The target is Protein ApaG.

Target sequence: MSKDNIDIDVKTQYLAAQSSPEQQQYVFAYTITITNNGSQPVQLLNREWRITDADTKVTRVAGDGVVGQQPQIAPGESFSYTSGTVLATPVGTMEGYYGMTAEDGEAYRVAIPSFRLAVPNILH

Starting nanobody binder: QLQLVESGGGLVQAGGSLRLSCTASGSTFTMGWFRQGPGKEREFVAVIDYDGSNTYYVDSVKGRFTISRDNAKNTLYLQMNSLKSEDTAVYYCAATGFFSPDFSYWGKGTRVTVSS

Structure prediction before any mutation:
Amino acid sequence: MSKDNIDIDVKTQYLAAQSSPEQQQYVFAYTITITNNGSQPVQLLNREWRITDADTKVTRVAGDGVVGQQPQIAPGESFSYTSGTVLATPVGTMEGYYGMTAEDGEAYRVAIPSFRLAVPNILH
Amino acid sequence: QLQLVESGGGLVQAGGSLRLSCTASGSTFTMGWFRQGPGKEREFVAVIDYDGSNTYYVDSVKGRFTISRDNAKNTLYLQMNSLKSEDTAVYYCAATGFFSPDFSYWGKGTRVTVSS
């Protein structure tokens, strides 16, 4: 199983109704789509996130699965989920890894490229 | 602290239907249902995104169970149709908050018994 055949797409959304800027709480949703372009099924086992705010403070999150699941993703298929995070600043970044296992039980990591979280219109 | 209270469990004949509810004491993000059968580990049943846009099910319940939520009432539902004896379990409501991607809040559970 080649780890180069797993594609990760990220879409983000600022959740204004759930945020409290006066208390430095900026809530974002992120939707991850994981596509298996390989020839063998893979299973997502765990995730590890590094979340960096505009004050360079880093928060680390790690755990088994995503949204209570360890999905198996067949060749040519995708799995999507939405989760959230809170930043103390209106801009920040997320990056990390998914721990995966191939059909034969071999464990490996898939990198999640850094992506930006930003309150709309703050970048104008 | 966020509290989750399940209701709607009971005894039902195989092939029957049951609707579970879970009321949250405040706003939640991701919500889901888990279950634990006799002598088994707790397992994922269904999950729903914060706005209801995406749902996910364990394969054994696809087509039979429907998860939904009413955010105005802070309430999560599980409609269970075509029940089988294998569905006998304690069903737990679970939620994430806005500050953690993990299911950190759990109800005490409601028992569902499916008789043949």

All structures and binding outcomes here are computational predictions, and none has been measured.

Problem: The starting binder is the first template, the design to beat. Its D102 forms a salt bridge with target R47. What does the replacement D to S at position 102 do to predicted affinity?

Solution: It lowers it, so the template stays. The mutant cannot be placed reliably on the target, but losing the negative charge opposite R47 is a likely cause.

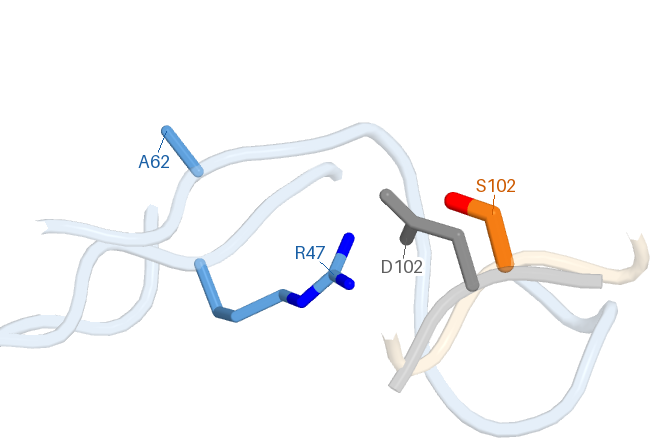
D to S at position 102, with the old side chain in gray, the new one in orange, and target R47 and A62 in blue. Throughout, dashed lines are the polar contacts of just the one model drawn; a bond that most other predictions lack is treated as absent in the text.

Problem: Binder N54 only grazes target T82. Is predicted binding up, down or flat after N to I at position 54?

Solution: Up, and this mutant becomes the template. I54 rests against target S80 and Y81, suggesting that this strand welcomes a branched, nonpolar side chain. Among other shifts, binder F98 gains a backbone hydrogen bond with target T85.

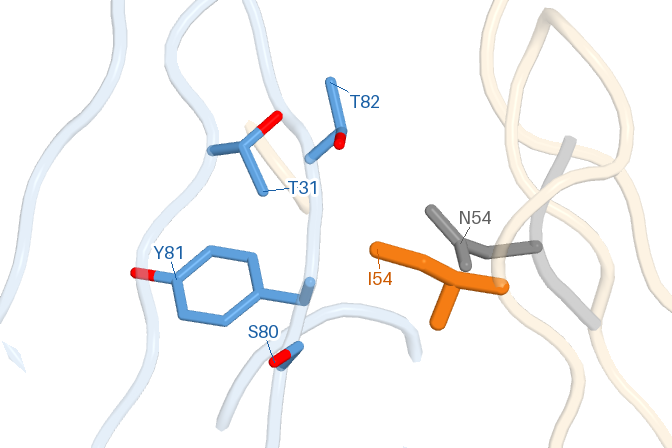
N to I at position 54, beside target T31, S80, Y81 and T82.

Problem: Binder F99 lies against target V86. Should a mutant with F to S at position 99 be expected to bind worse than the template?

Solution: No, it is predicted to bind better, and the replacement is kept. S99 only brushes target G84, T85 and V86. No new contact explains the gain, though the ring may have crowded this stretch.

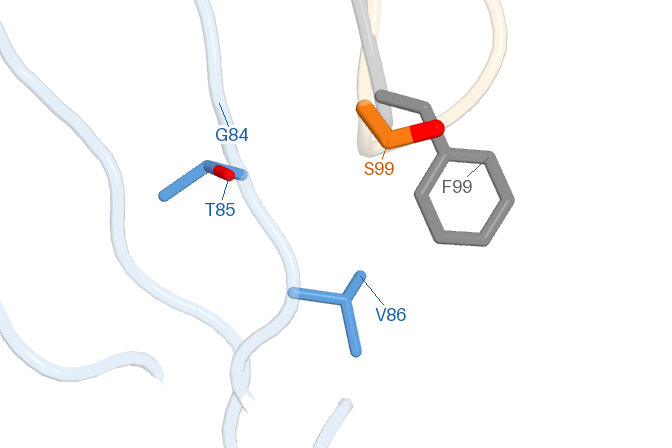
F to S at position 99, near target G84, T85 and V86.

Problem: Binder I54 touches target S80 and Y81, while binder P101 touches target R47 and S83 and shares a backbone hydrogen bond with V67. How is the computed favourability of binding affected by I to H at position 54 plus P to Y at position 101?

Solution: It goes down, and neither is kept. Y101 reaches target R47, I51, V61 and T85, but H54 loses target Y81, and binder F98 loses its backbone bond to T85. Either replacement could be responsible.

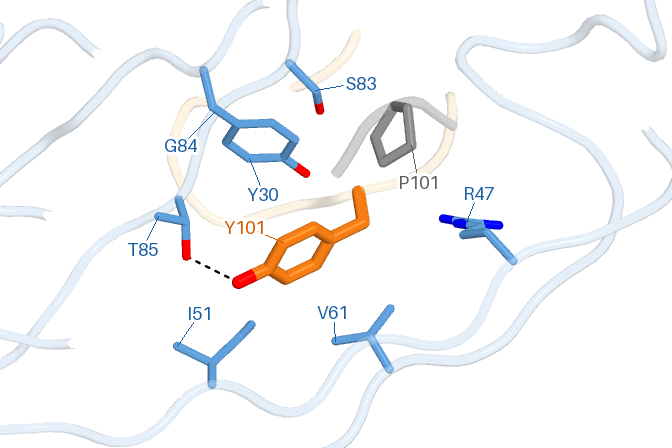
P to Y at position 101, with target residues including R47, I51, V61 and T85.

Problem: Binder D102 pairs with the positive charge of target R47. How would D to E at position 102 change modelled engagement with the target?

Solution: It weakens it, so D102 stays. E102 keeps the salt bridge and also leans on R47. Charge alone seems insufficient, and the shorter reach of aspartate probably fits better.

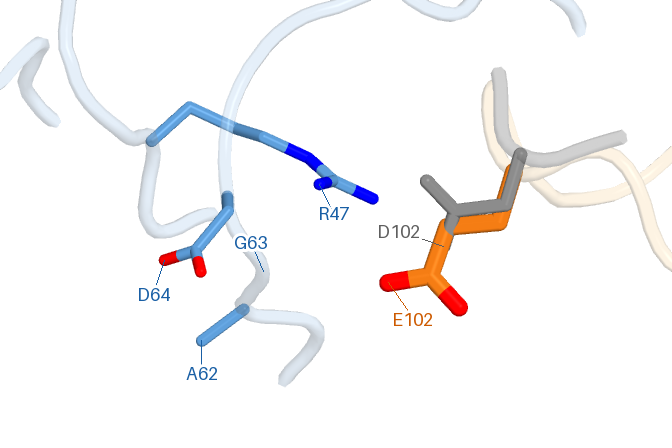
D to E at position 102, near target R47, A62, G63 and D64.

Problem: Binder F29 contacts target L15, A29, T82, S83 and G84, and binder S99 skims target G84 to V86. What do F to W at position 29 and S to H at position 99 do to predicted affinity?

Solution: They lower it sharply, and the template stands. The modelled complex is too uncertain to show contacts. Both side chains grow, so crowding is plausible, but neither can be singled out.

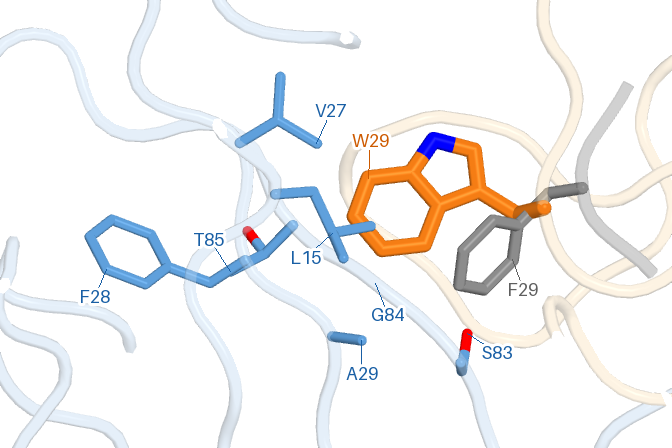
F to W at position 29, with target residues including L15, A29, S83 and G84.

Problem: Binder I54 rests on target S80 and Y81, and binder S100 lightly meets target R47, S83 and G84. Is predicted binding up, down or flat after I to S at position 54 with S to G at position 100?

Solution: Down, so both are dropped. G100 hydrogen-bonds through its backbone to target S83 and G84, but S54 finds no lasting contact, and binder D49 loses its hydrogen bond to target T82. Lost packing or a floppier loop may outweigh the new bonds.

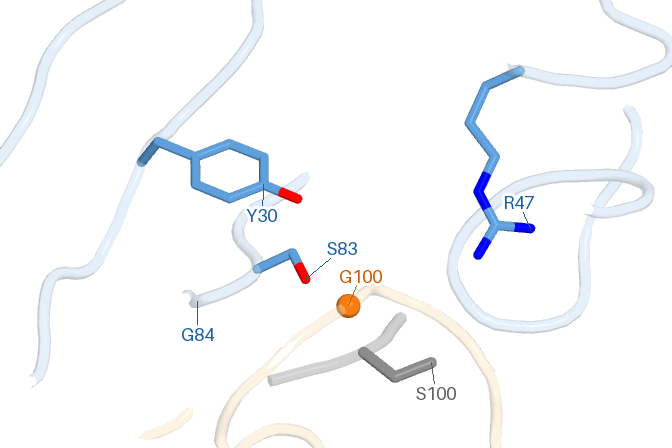
S to G at position 100, near target Y30, R47, S83 and G84.

Problem: Binder F29 spreads over target L15, A29 and T82 to G84, whereas binder S104 has no stable target contact. Should F to I at position 29 with S to A at position 104 be expected to bind worse than the template?

Solution: No, the prediction is better, and both carry forward. I29 touches just target L15, T82 and S83, and A104 makes no stable contact. Binder F98 now reaches L15, and binder S100 gains a backbone hydrogen bond to S83. A smaller residue at 29 may let that loop settle, though this mutant does not separate the replacements.

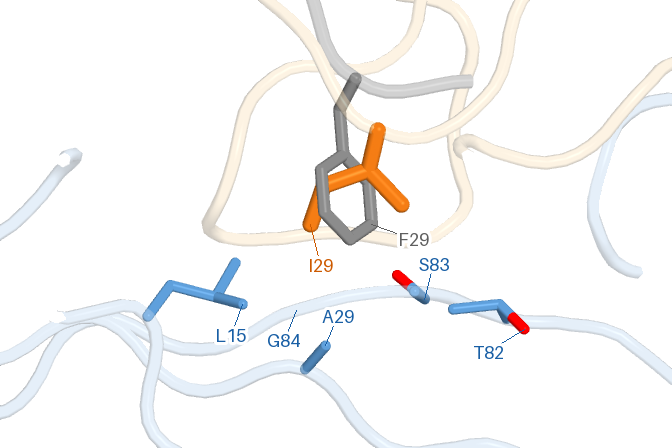
F to I at position 29, beside target L15, A29, T82, S83 and G84.

Problem: Binder I54 sits against target S80 and Y81. How is the computed favourability of binding affected by I to L at position 54?

Solution: It goes down, and I54 stays. Leucine touches the same target residues, while binder F98 loses target L15. Since the two side chains are similarly nonpolar, isoleucine's branching close to the backbone may be what matters.

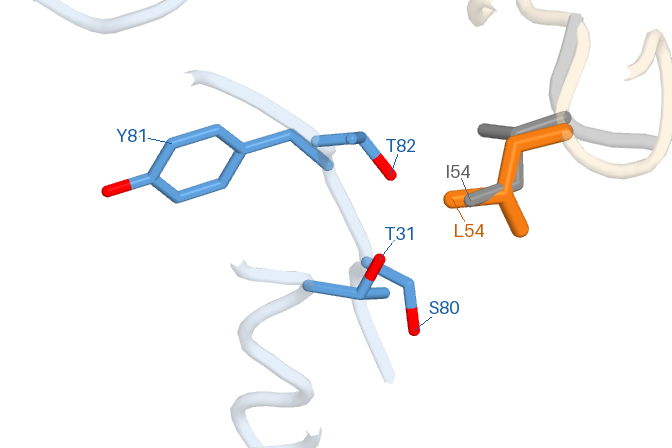
I to L at position 54, beside target T31, S80, Y81 and T82.

Problem: Binder F103 covers target V67 and G68. How would F to P at position 103 change modelled engagement?

Solution: It weakens it greatly, so F103 remains. Proline still touches both residues, but binder Y56, F98 and P101 lose contact with target Q69, L15 and S83, respectively. Proline probably distorts the loop while offering less surface than the aromatic ring.

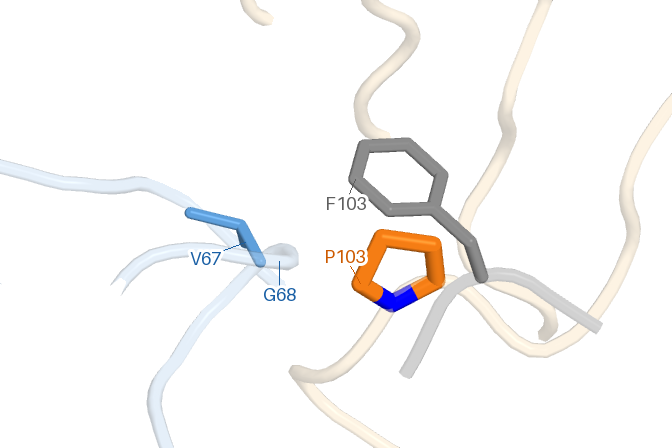
F to P at position 103, against target V67 and G68.

Problem: Binder S27 grazes target Q18. Binder Y56 contacts target Q69 and F79 and hydrogen-bonds to the backbone of S80. What do S to I at position 27 and Y to S at position 56 do to predicted affinity?

Solution: They leave it about the same, and the template is retained. I27 settles against target Q18, while S56 trades the tyrosine's contacts for a hydrogen bond to target Q69. A gain may offset a loss, or both effects may be small.

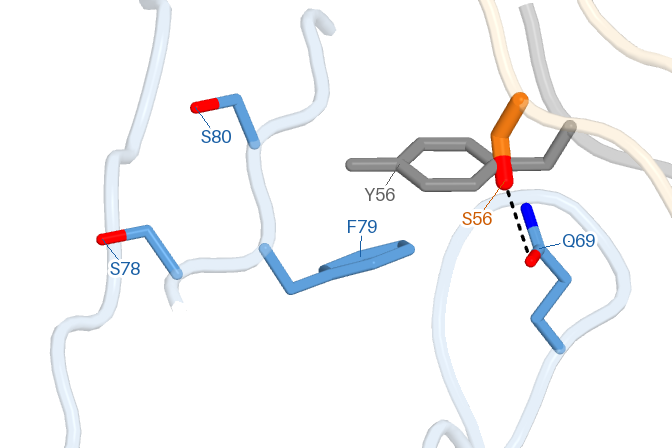
Y to S at position 56, near target Q69, S78, F79 and S80.

Problem: Binder Y56 spans target Q69, F79 and the S80 backbone. Is predicted binding up, down or flat after Y to M at position 56?

Solution: Down, so Y56 stays. M56 retains only target F79. Both tyrosine and serine make a hydrogen bond here, so the lack of a hydroxyl may be the cost.

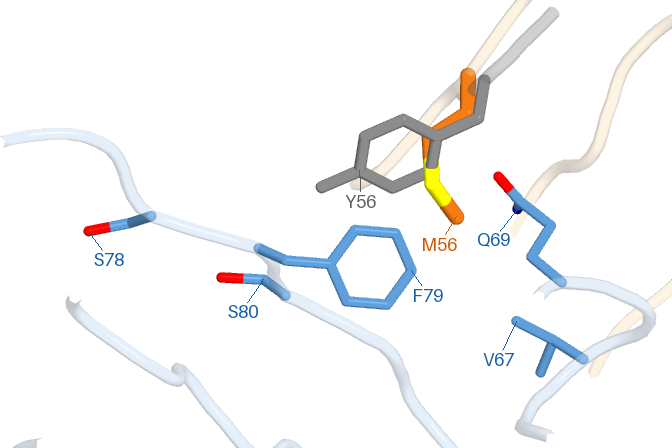
Y to M at position 56, near target V67, Q69, S78, F79 and S80.

Problem: Binder S27 makes only glancing contact with target Q18. Should a mutant with S to N at position 27 be expected to bind worse than the template?

Solution: Yes, it is predicted to be worse and is set aside. N27 meets Q18 more fully, while binder F98 loses target L15. That loss also occurs in the roughly neutral mutant carrying I27, so the contacts give no clear explanation.

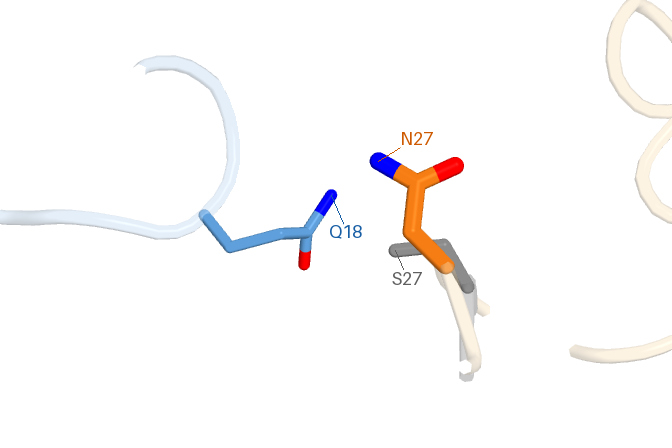
S to N at position 27, next to target Q18.

Problem: Binder I29 touches target L15, T82 and S83, and binder F103 lies over target V67 and G68. How is the computed favourability of binding affected by I to F at position 29 with F to Y at position 103?

Solution: It goes down, and neither is adopted. F29 adds target A29 and G84, and Y103 adds a hydrogen bond to the target V67 backbone. However, binder F98 loses target L15 and binder S100 loses its bond to target S83, perhaps because the ring at 29 displaces them. Y103 may also contribute.

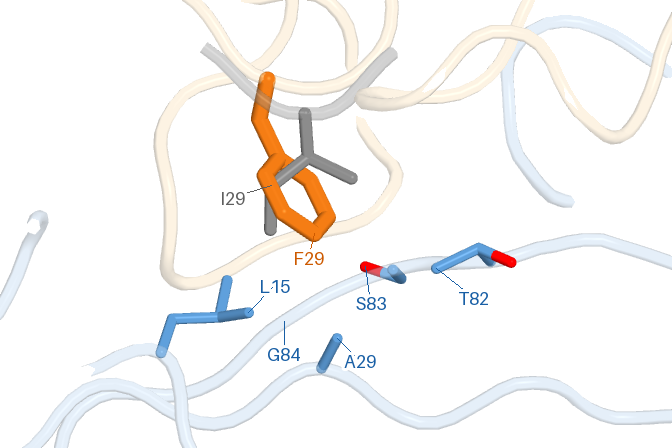
I to F at position 29, beside target L15, A29, T82, S83 and G84.

Problem: Binder T30 touches target V67 and hydrogen-bonds to the backbone of target T82. How would T to N at position 30 change modelled engagement?

Solution: It strengthens it, and this mutant becomes the template. N30 keeps the hydrogen bond but leaves V67, and binder P101 gains contact with target Y81. Removing threonine's branch near the backbone may give that proline room to nestle in.

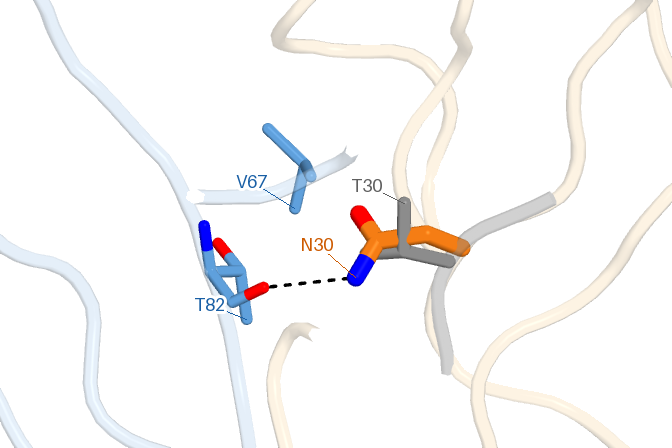
T to N at position 30, near target V67 and T82.

Problem: Binder I54 contacts target S80 and Y81, and the backbone of binder S100 bonds to target S83. What do I to H at position 54 and S to Q at position 100 do to predicted affinity?

Solution: They lower it greatly, and both are discarded. Q100 adds contact with target V61 and a backbone bond with G84. Yet binder H54 and P101 both lose target Y81, and binder F98 loses target L15. Poorer nonpolar packing is a possible cause, with each replacement's share unknown.

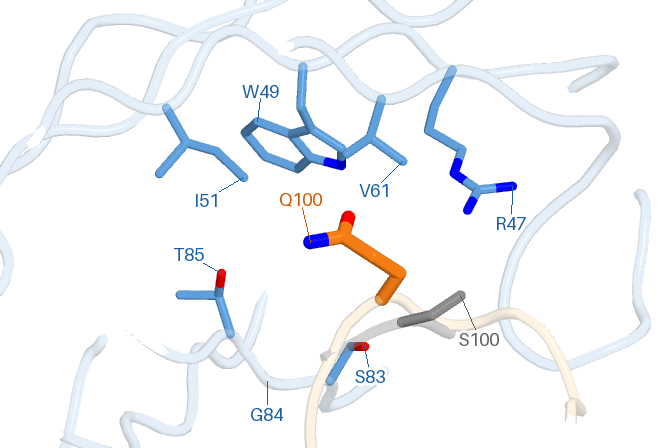
S to Q at position 100, with target residues including R47, V61, S83 and G84.

Problem: Binder I29 now rests on target T82 and S83. Is predicted binding up, down or flat after I to F at position 29 alone?

Solution: Down, so I29 stays. F29 adds target L15, A29 and G84, but binder F98, S100 and P101 lose their links to target L15, S83 and Y81, respectively. This isolated replacement supports the idea that the ring makes its contacts at the neighbouring loop's expense.

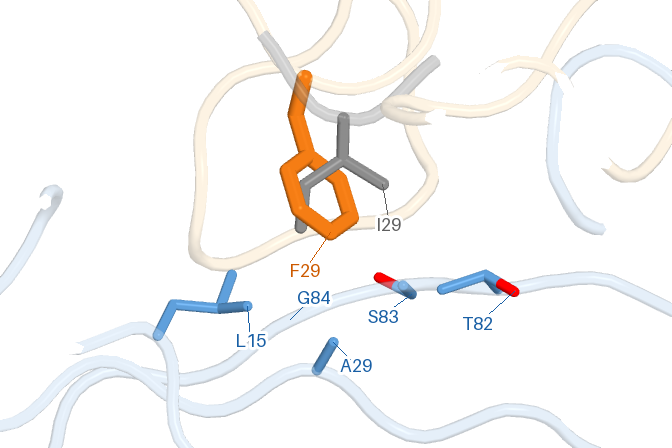
I to F at position 29, with target L15, A29, T82, S83 and G84.

Problem: Binder I54 lies along target S80 and Y81. Should a mutant with I to D at position 54 be expected to bind worse than the template?

Solution: Yes, the prediction is worse, and I54 is retained. D54 scarcely reaches S80, and binder D49 and Y50 lose their hydrogen bonds to target T82 and Q13, respectively. A short, charged side chain probably prefers water to lying against this strand.

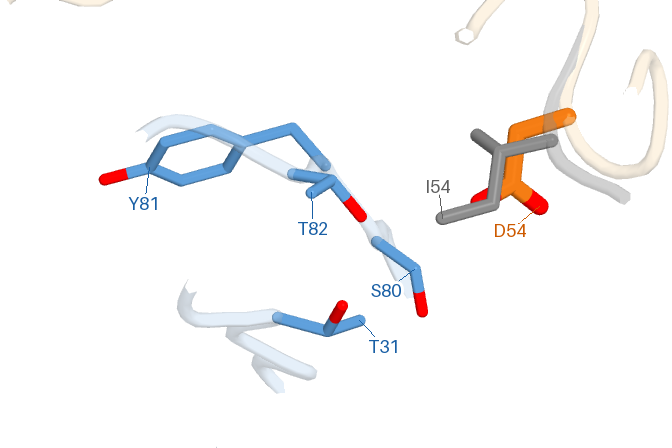
I to D at position 54, beside target T31, S80, Y81 and T82.

Problem: Binder V47 just brushes target Q69. How is the computed favourability of binding affected by V to Y at position 47?

Solution: It goes down, so V47 stays. Y47 touches target V67 and hydrogen-bonds to the backbone of target T82. These added contacts do not explain the decline, though fitting in a large ring may strain the interface.

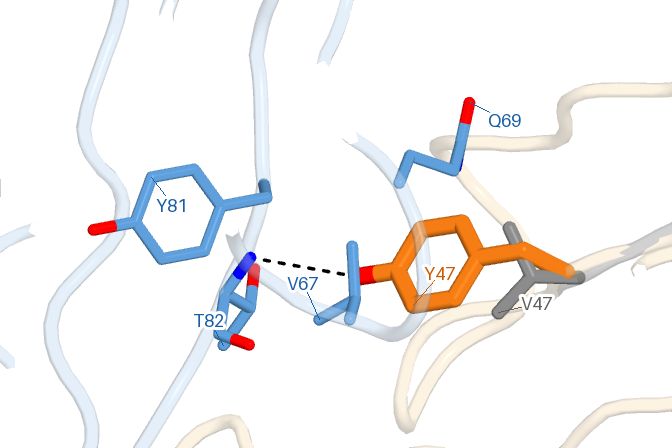
V to Y at binder position 47, near target V67, Q69, Y81 and T82.

The best design overall carries F to I at position 29, T to N at position 30, N to I at position 54, F to S at position 99 and S to A at position 104. It is predicted to bind far better than the start, and its interface is modelled with confidence.

Final binder sequence: QLQLVESGGGLVQAGGSLRLSCTASGSTINMGWFRQGPGKEREFVAVIDYDGSITYYVDSVKGRFTISRDNAKNTLYLQMNSLKSEDTAVYYCAATGFSSPDFAYWGKGTRVTVSS

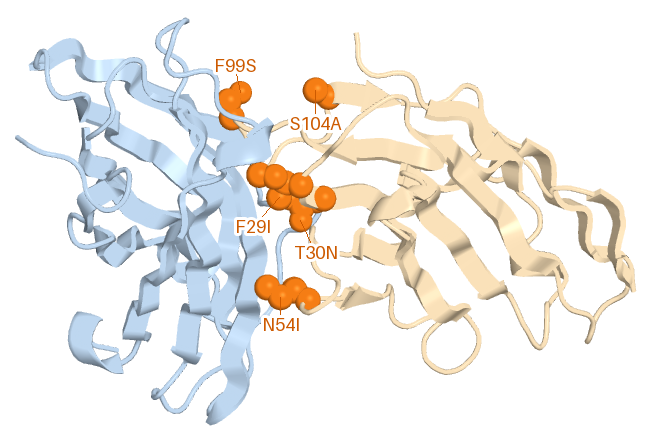
The final complex, with the target in pale blue, the binder in pale orange, and side chains that differ from the start as orange spheres.

The predictions favour a binder that fits closely along target F79 to T85 while also covering the V67 to Q69 loop and pairing with R47. Along the strand, they prefer isoleucine at binder position 54 against target S80 and Y81, isoleucine over phenylalanine at 29, asparagine at 30 bonded to the target T82 backbone, and a small serine at 99. Binder position 102 does best with aspartate opposite target R47, and 103 with phenylalanine over target V67 and G68. At 56, tyrosine beats methionine, although serine is tolerated alongside binder I27. Binder F44, D49, Y50, F98, S100 and P101 also make contacts, but none is tested alone, and neither is the replacement at 104.

The predictions argue against aromatic bulk at binder positions 29, 47 and 99, leucine or aspartate at 54, asparagine at 27, serine or glutamate at 102, and especially proline at 103. They often favour a side chain that leaves its neighbours' contacts intact over one that touches more of the target itself.